Target: Suppressor of fused-like domain-containing protein, from Enterococcus.

Target sequence: MNQLSARMTIQKYLQERQIVFFDYLNHENRCLVVNLQGFENCPANRLEASFCFYSKCVEVRVYYTQFASNWLKNKKDDLSRIYRLLNYLNATIWLPINDGRQESIYPKSYFYTPRFILTEDETYDLCCEALIDYDVFEMAPLATLDYFTAVIPEYLNEVSIPIFFTLLDKITVDEAIQMIEQKKSSLF

Starting binder sequence: MKTFEERVKELKVIYKPFQKAMEKIEDRLFESGVYKLSRKDRYNIADDAGQKVYDDFKELADLI

Every structure and every binding outcome below is a computed estimate of interface quality, with no laboratory measurement behind it.

## Step 1: R7K and V8Y

The starting design is the baseline. In its helix 1, R7 forms a salt bridge with the target's E175 and hydrogen-bonds to the backbone of K170, while V8 rests on the target's M179. What do the changes R7K and V8Y do together?

Result: The modelled interface deteriorates sharply, and the baseline stays. K7 keeps only a faint contact with the target's K170, and Y8 spreads over I161, F165 and M179. The loss of the E175 salt bridge probably matters, but the pair cannot be separated.

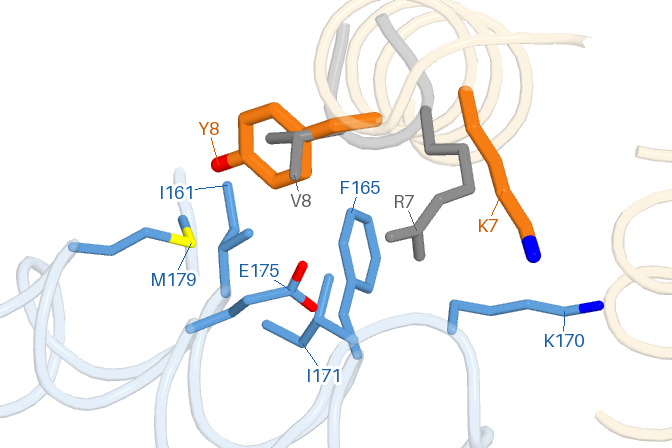
Close-up of R7K and V8Y, with the old side chains gray, the new ones orange and the target's I161, F165, K170, I171, E175 and M179 blue. Here and below, any dashes link polar atoms that lie close in one sampled model; the text follows the consensus of the predictions, so the two can differ.

## Step 2: R39L and R42E

Both residues sit in helix 2. R39 forms salt bridges with the target's E48 and D125 and lies against Y63; R42 also pairs with E48. How does the design fare with R39L and R42E?

Result: This pair is predicted to be highly damaging, so the baseline stays. Neither new side chain is placed reliably enough to read its contacts. Leucine cannot form a salt bridge, and glutamate would probably repel the target's E48.

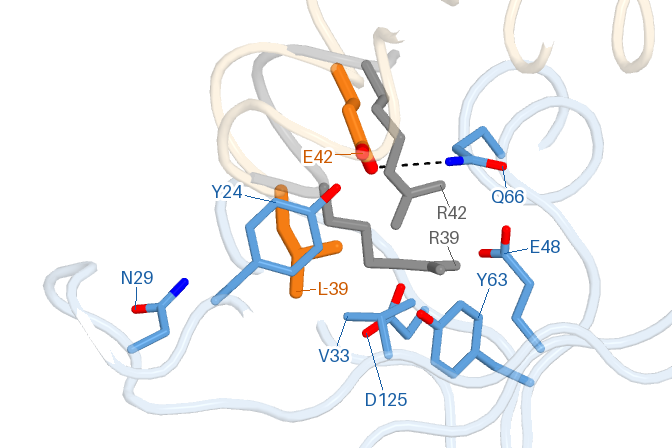
Close-up of R39L and R42E, with the target's Y24, N29, V33, E48, Y63, Q66 and D125.

## Step 3: M22Q and E23D

In helix 1, M22 covers the target's P43, A44 and F67. Its neighbor E23 touches A44 and N45, hydrogen-bonds to N45 and forms a salt bridge with R46. Do M22Q and E23D help or hurt?

Result: They are expected to hurt, and the baseline stays. Q22 holds the same three neighbors and adds a hydrogen bond to the backbone of A44; D23 keeps the R46 salt bridge. These local contacts don't explain the decline, though R7, some distance away, loses its bonds to the target's K170 and E175.

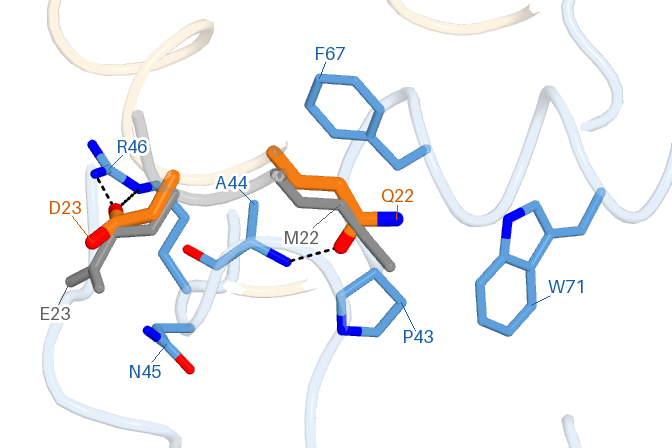
Close-up of M22Q and E23D, with the target's P43, A44, N45, R46, F67 and W71.

## Step 4: Y43W and Q51L

In helix 2, Y43 touches the target's Q66, S69 and T123 and hydrogen-bonds to the backbone of Q66. Q51 hydrogen-bonds to N74. What follows from Y43W and Q51L?

Result: The new design underperforms badly in silico; the baseline stays. W43 still covers Q66 and S69, and reaches N70 and K73, but loses the hydrogen bond. L51 makes only slight contact with N70 and N74. Lost polar bonding is a likely factor, as leucine's side chain cannot hydrogen-bond.

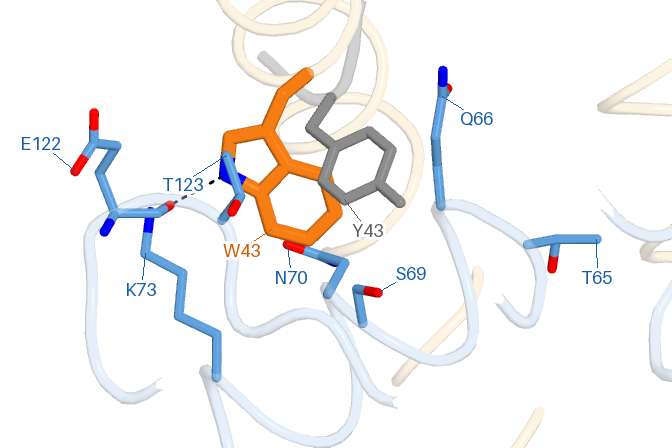
Close-up of Y43W, with the target's T65, Q66, S69, N70, K73, E122 and T123.

## Step 5: D27N and R39N

D27 in helix 1 forms a salt bridge with the target's R46. R39 in helix 2 pairs with E48 and D125. Can asparagine stand in at both positions?

Result: The changes are predicted to diminish binding, and the baseline stays. N27 has no lasting contact with the target, and N39 rests on Y24 instead. Asparagine is uncharged, so the lost salt bridges plausibly account for the drop.

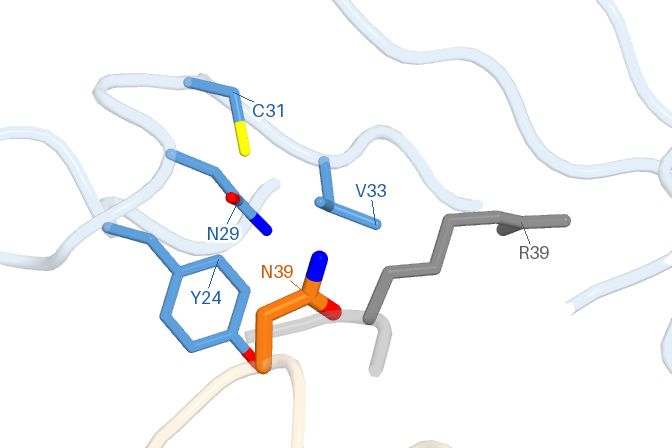
Close-up of R39N, the old binder laid onto the new pose, with the target's Y24, N29, C31 and V33.

## Step 6: Y15D and D62T

Y15 in helix 1 lies against the target's W71, I161 and F165 and hydrogen-bonds to the backbone of N41. D62, near the end of helix 2, forms a salt bridge with K170. How do Y15D and D62T score as a pair?

Result: Far below the baseline, which stays: the modelled interface deteriorates heavily. The model gives no dependable position for either new residue. A charged aspartate probably suits the greasy, aromatic surroundings of position 15 poorly.

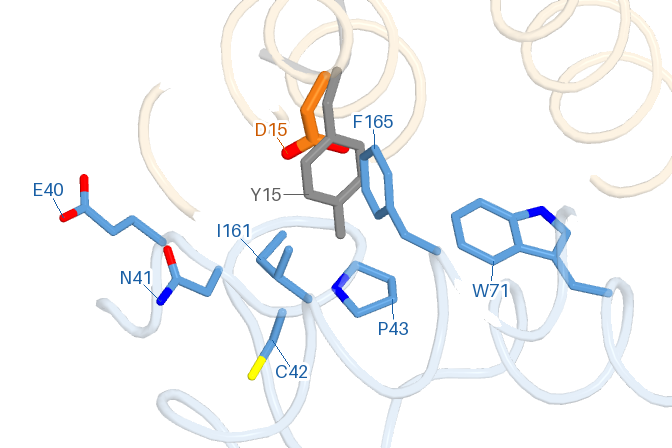
Close-up of Y15D, with the target's E40, N41, C42, P43, W71, I161 and F165.

## Step 7: F4K and Q19E

Both residues are in helix 1. F4 rests on the target's E175 and M179. Q19 hydrogen-bonds to N45 and to the backbone of E40 and C42. Are F4K and Q19E an improvement?

Result: No; they are predicted to be strongly damaging, and the baseline stays. K4 keeps both neighbors and adds a hydrogen bond to Q178. E19 retains only N45, bonding to its backbone. The missing bonds to E40 and C42 may contribute, and a negative charge near E40 is probably unwelcome.

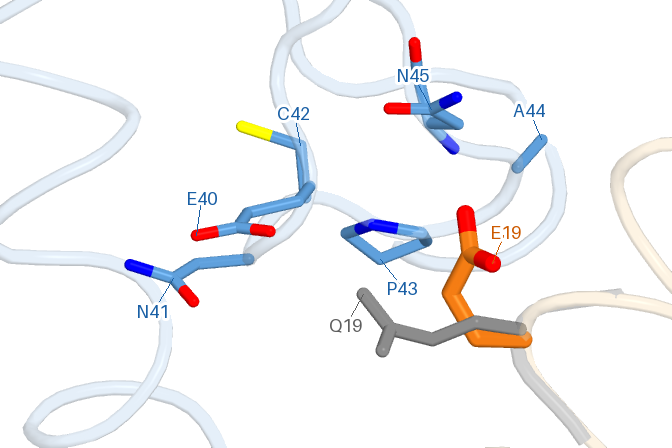
Close-up of Q19E, with the target's E40, N41, C42, P43, A44 and N45.

## Step 8: Y15E and F57L

Y15 again starts against the target's W71, I161 and F165. F57 in helix 2 lies on W71 and L168. What do Y15E and F57L do?

Result: Binding is predicted to fall steeply, so the baseline stays. E15 only grazes N41, C42, P43, I161 and F165, and L57 keeps W71 but loses L168. Swapping an aromatic ring for a charge at position 15 is again a plausible cause, though F57L may share the blame.

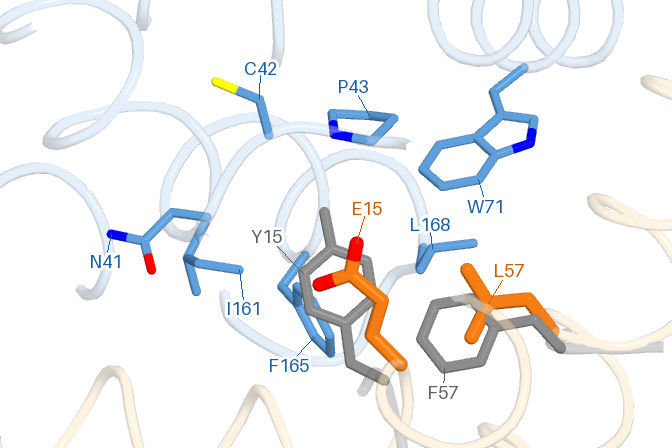
Close-up of Y15E and F57L, with the target's N41, C42, P43, W71, I161, F165 and L168.

## Step 9: F4L and Y43R

F4 touches the target's E175 and M179; Y43 touches Q66, S69 and T123, with a hydrogen bond to the backbone of Q66. What is the effect of F4L with Y43R?

Result: The pair is predicted to be tolerated, landing about level with the baseline, which stays. L4 keeps its neighbors and adds I171 and Q178. R43 holds S69 and T123 and bonds to the backbone of T123, but sits near K73, whose like charge may offset some of the gain.

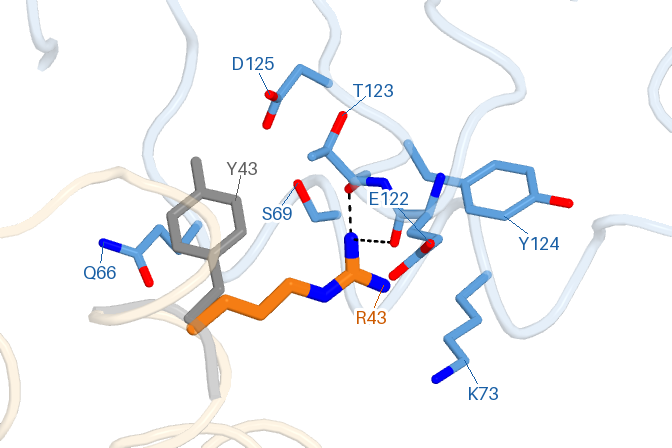
Close-up of Y43R, with the target's Q66, S69, K73, E122, T123, Y124 and D125.

## Step 10: R7Q and R42L

R7 forms its salt bridge with the target's E175 and bonds to the backbone of K170; R42 forms one with E48. What happens with R7Q and R42L?

Result: The design underperforms by a wide margin in silico, and the baseline stays. Q7 shifts to M179 and Q182, while L42 has only a weak contact with Q66. Both replacements are uncharged, so losing two salt bridges is the likely problem.

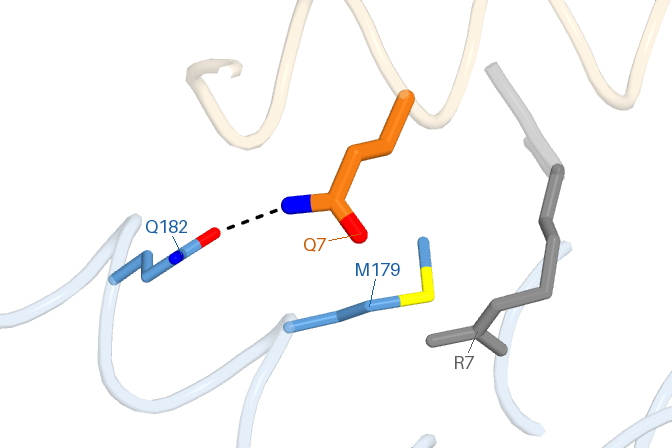
Close-up of R7Q, the old binder laid onto the new pose, with the target's M179 and Q182.

## Step 11: F4L and D47E

F4 rests on the target's E175 and M179. In helix 2, D47 hydrogen-bonds to N70 and forms a salt bridge with K73. Where do F4L and D47E take the prediction?

Result: The modelled interface improves, and both changes enter the baseline. L4 keeps E175 and M179 and adds Q178. E47 loses the K73 salt bridge, bonding to N70 through its own backbone. The contacts don't clearly explain the gain, which belongs to the pair.

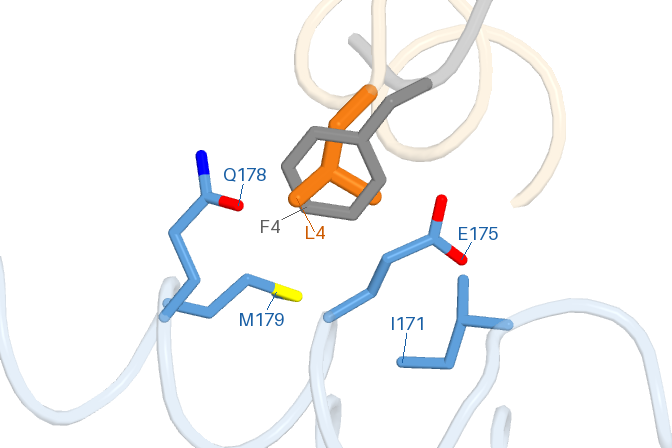
Close-up of F4L, with the target's I171, E175, Q178 and M179.

## Step 12: R39S and R42F

The baseline now carries L4 and E47. R39 still pairs with the target's E48 and D125, and also bonds to the backbone of Y64; R42 pairs with E48. How do R39S and R42F compare?

Result: They are expected to hurt greatly, and the baseline stays. Neither S39 nor F42 keeps a stable contact with the target. Both positive charges facing acidic residues are gone, a probable cause.

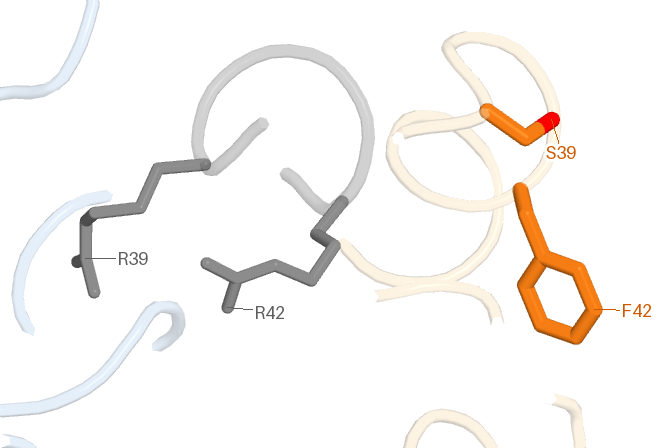
Close-up of R39S and R42F, the old binder laid onto the new pose, with no target residue close enough to be drawn.

## Step 13: Q19L and Y54N

Q19 bonds to the target's N45 and the backbone of E40 and C42. Y54 in helix 2 lies on W71 and N74. What do Q19L and Y54N do to the design?

Result: A severe loss is predicted; the baseline stays. L19 touches N41 and C42 without hydrogen bonds, and N54 keeps W71 but not N74. Leucine's inability to replace the polar bonds probably contributes.

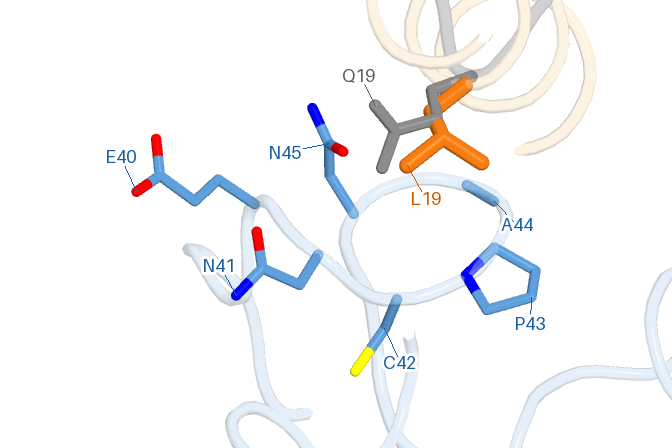
Close-up of Q19L, with the target's E40, N41, C42, P43, A44 and N45.

## Step 14: R7K and A61L

R7 pairs with the target's E175 and bonds to the backbone of K170. A61, late in helix 2, touches K170 and bonds to it through its own backbone. Does R7K with A61L change the ranking?

Result: Hardly: the pair is predicted to be tolerated, about equal to the baseline, which stays. K7 keeps the E175 salt bridge, and L61 keeps K170 while adding L168. Preserving the positive charge at position 7 may be what makes the exchange acceptable.

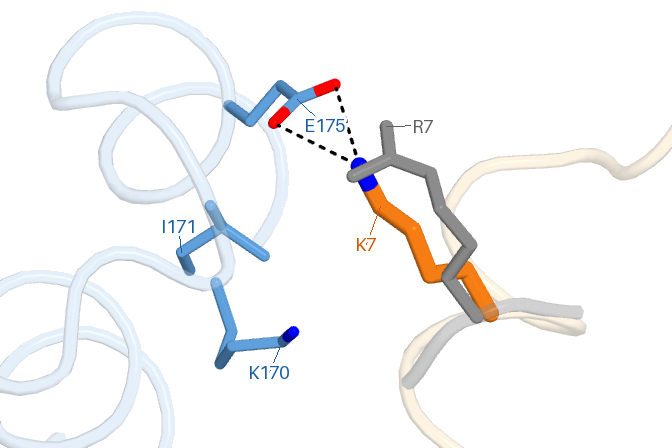
Close-up of R7K, with the target's K170, I171 and E175.

## Step 15: E23D and F30I

E23 touches the target's A44 and N45 and pairs with R46. F30, at the end of helix 1, lies against V20 and F22. What do E23D and F30I bring?

Result: The pair is predicted to boost binding, and both changes join the baseline. D23 keeps the R46 salt bridge and adds a bond from its own backbone to R46. I30 stays on F22 and reaches N35, while nearby Y35 gains contacts with the target's V33 and N35. A smaller side chain at position 30 may allow this, but neither change is isolated.

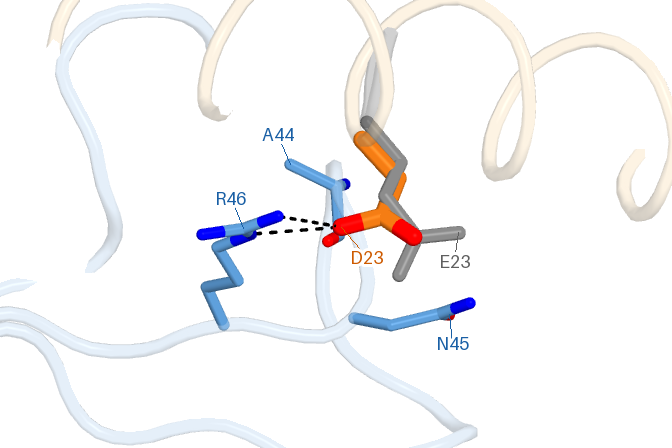
Close-up of E23D, with the target's A44, N45 and R46.

## Step 16: R7E and E47D

The baseline now carries L4, D23, I30 and E47. R7 pairs with the target's E175, and E47 bonds to N70 through its backbone. What do R7E and E47D, the latter restoring the starting residue, do?

Result: They are predicted to be severely damaging, and the baseline stays. E7 has just a marginal contact with M179, and D47 a similarly weak one with N70. Reversing the charge opposite E175 is a likely cause.

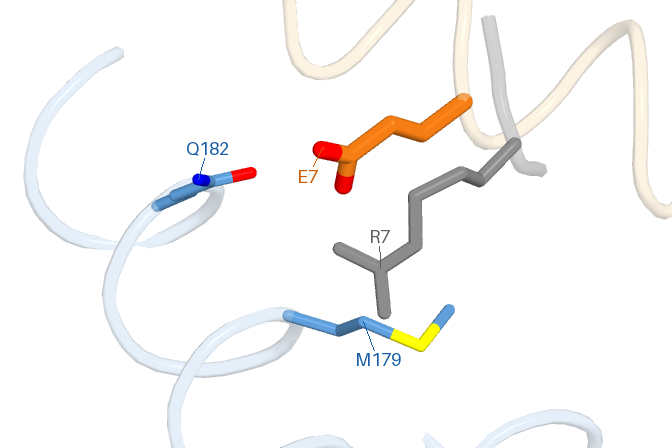
Close-up of R7E, the old binder laid onto the new pose, with the target's M179 and Q182.

## Step 17: K36R and K40E

K36, in the loop between the helices, lightly touches the target's F22, D23 and Y24. K40 in helix 2 lies on E122 and T123 and forms a salt bridge with E122. What results from K36R and K40E?

Result: The design performs about level with the baseline, which stays. R36 settles on F22 and L25, with a backbone bond to L25. E40 keeps its neighbors but puts like charges together at E122. The new contacts of R36 may compensate.

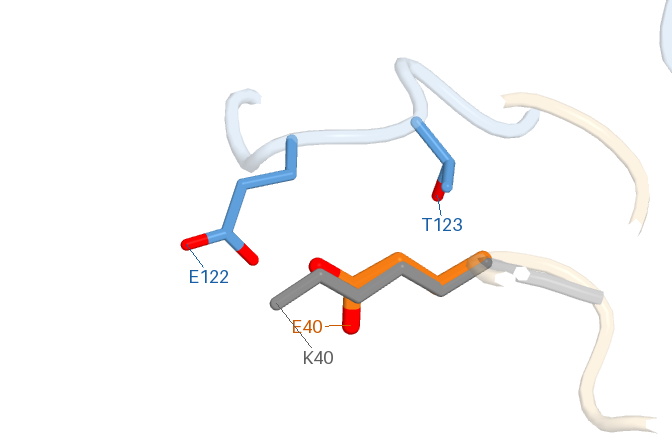
Close-up of K40E, with the target's E122 and T123.

## The final design

The best-predicted design is the baseline from step 15. It carries F4L, E23D, F30I and D47E, and is predicted to outperform the start.

Final binder sequence: MKTLEERVKELKVIYKPFQKAMDKIEDRLIESGVYKLSRKDRYNIAEDAGQKVYDDFKELADLI

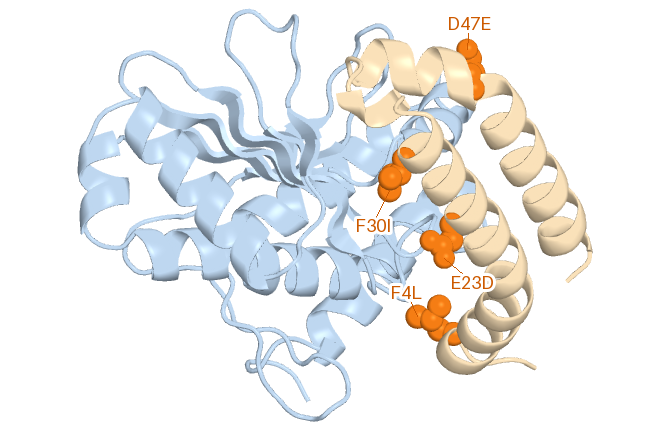
The whole final complex, target pale blue and binder pale orange, with the side chains that differ from the start as orange spheres.

## What this target wants from a binder

The predictions favor positive charge where the target is acidic: R39 and R42 facing E48 and D125, and R7 facing E175. Every loss of charge at these positions accompanies a decline, though always alongside another change. Lysine at position 7 is tolerated in one pair but not beside V8Y.

They also favor an aromatic residue at position 15, against the target's W71, I161 and F165; both acids tried there fare far worse. Y54 and F57 extend this contact in helix 2, and their single replacements also come with large losses. At position 19, glutamine's hydrogen bonds around E40, C42 and N45 look valuable, since neither glutamate nor leucine does well.

Other positions bend more. Leucine at position 4 appears in one neutral and one improved pair. Position 43 accepts arginine in a neutral pair, and position 40 accepts glutamate in another. Aspartate at position 23 fails beside M22Q but succeeds beside F30I, so its partner and background matter.

The predictions advise against acids in the greasy patch around W71, and against uncharged or acidic residues opposite E48 and E175. Because every step pairs two changes, these remain leads to test one change at a time.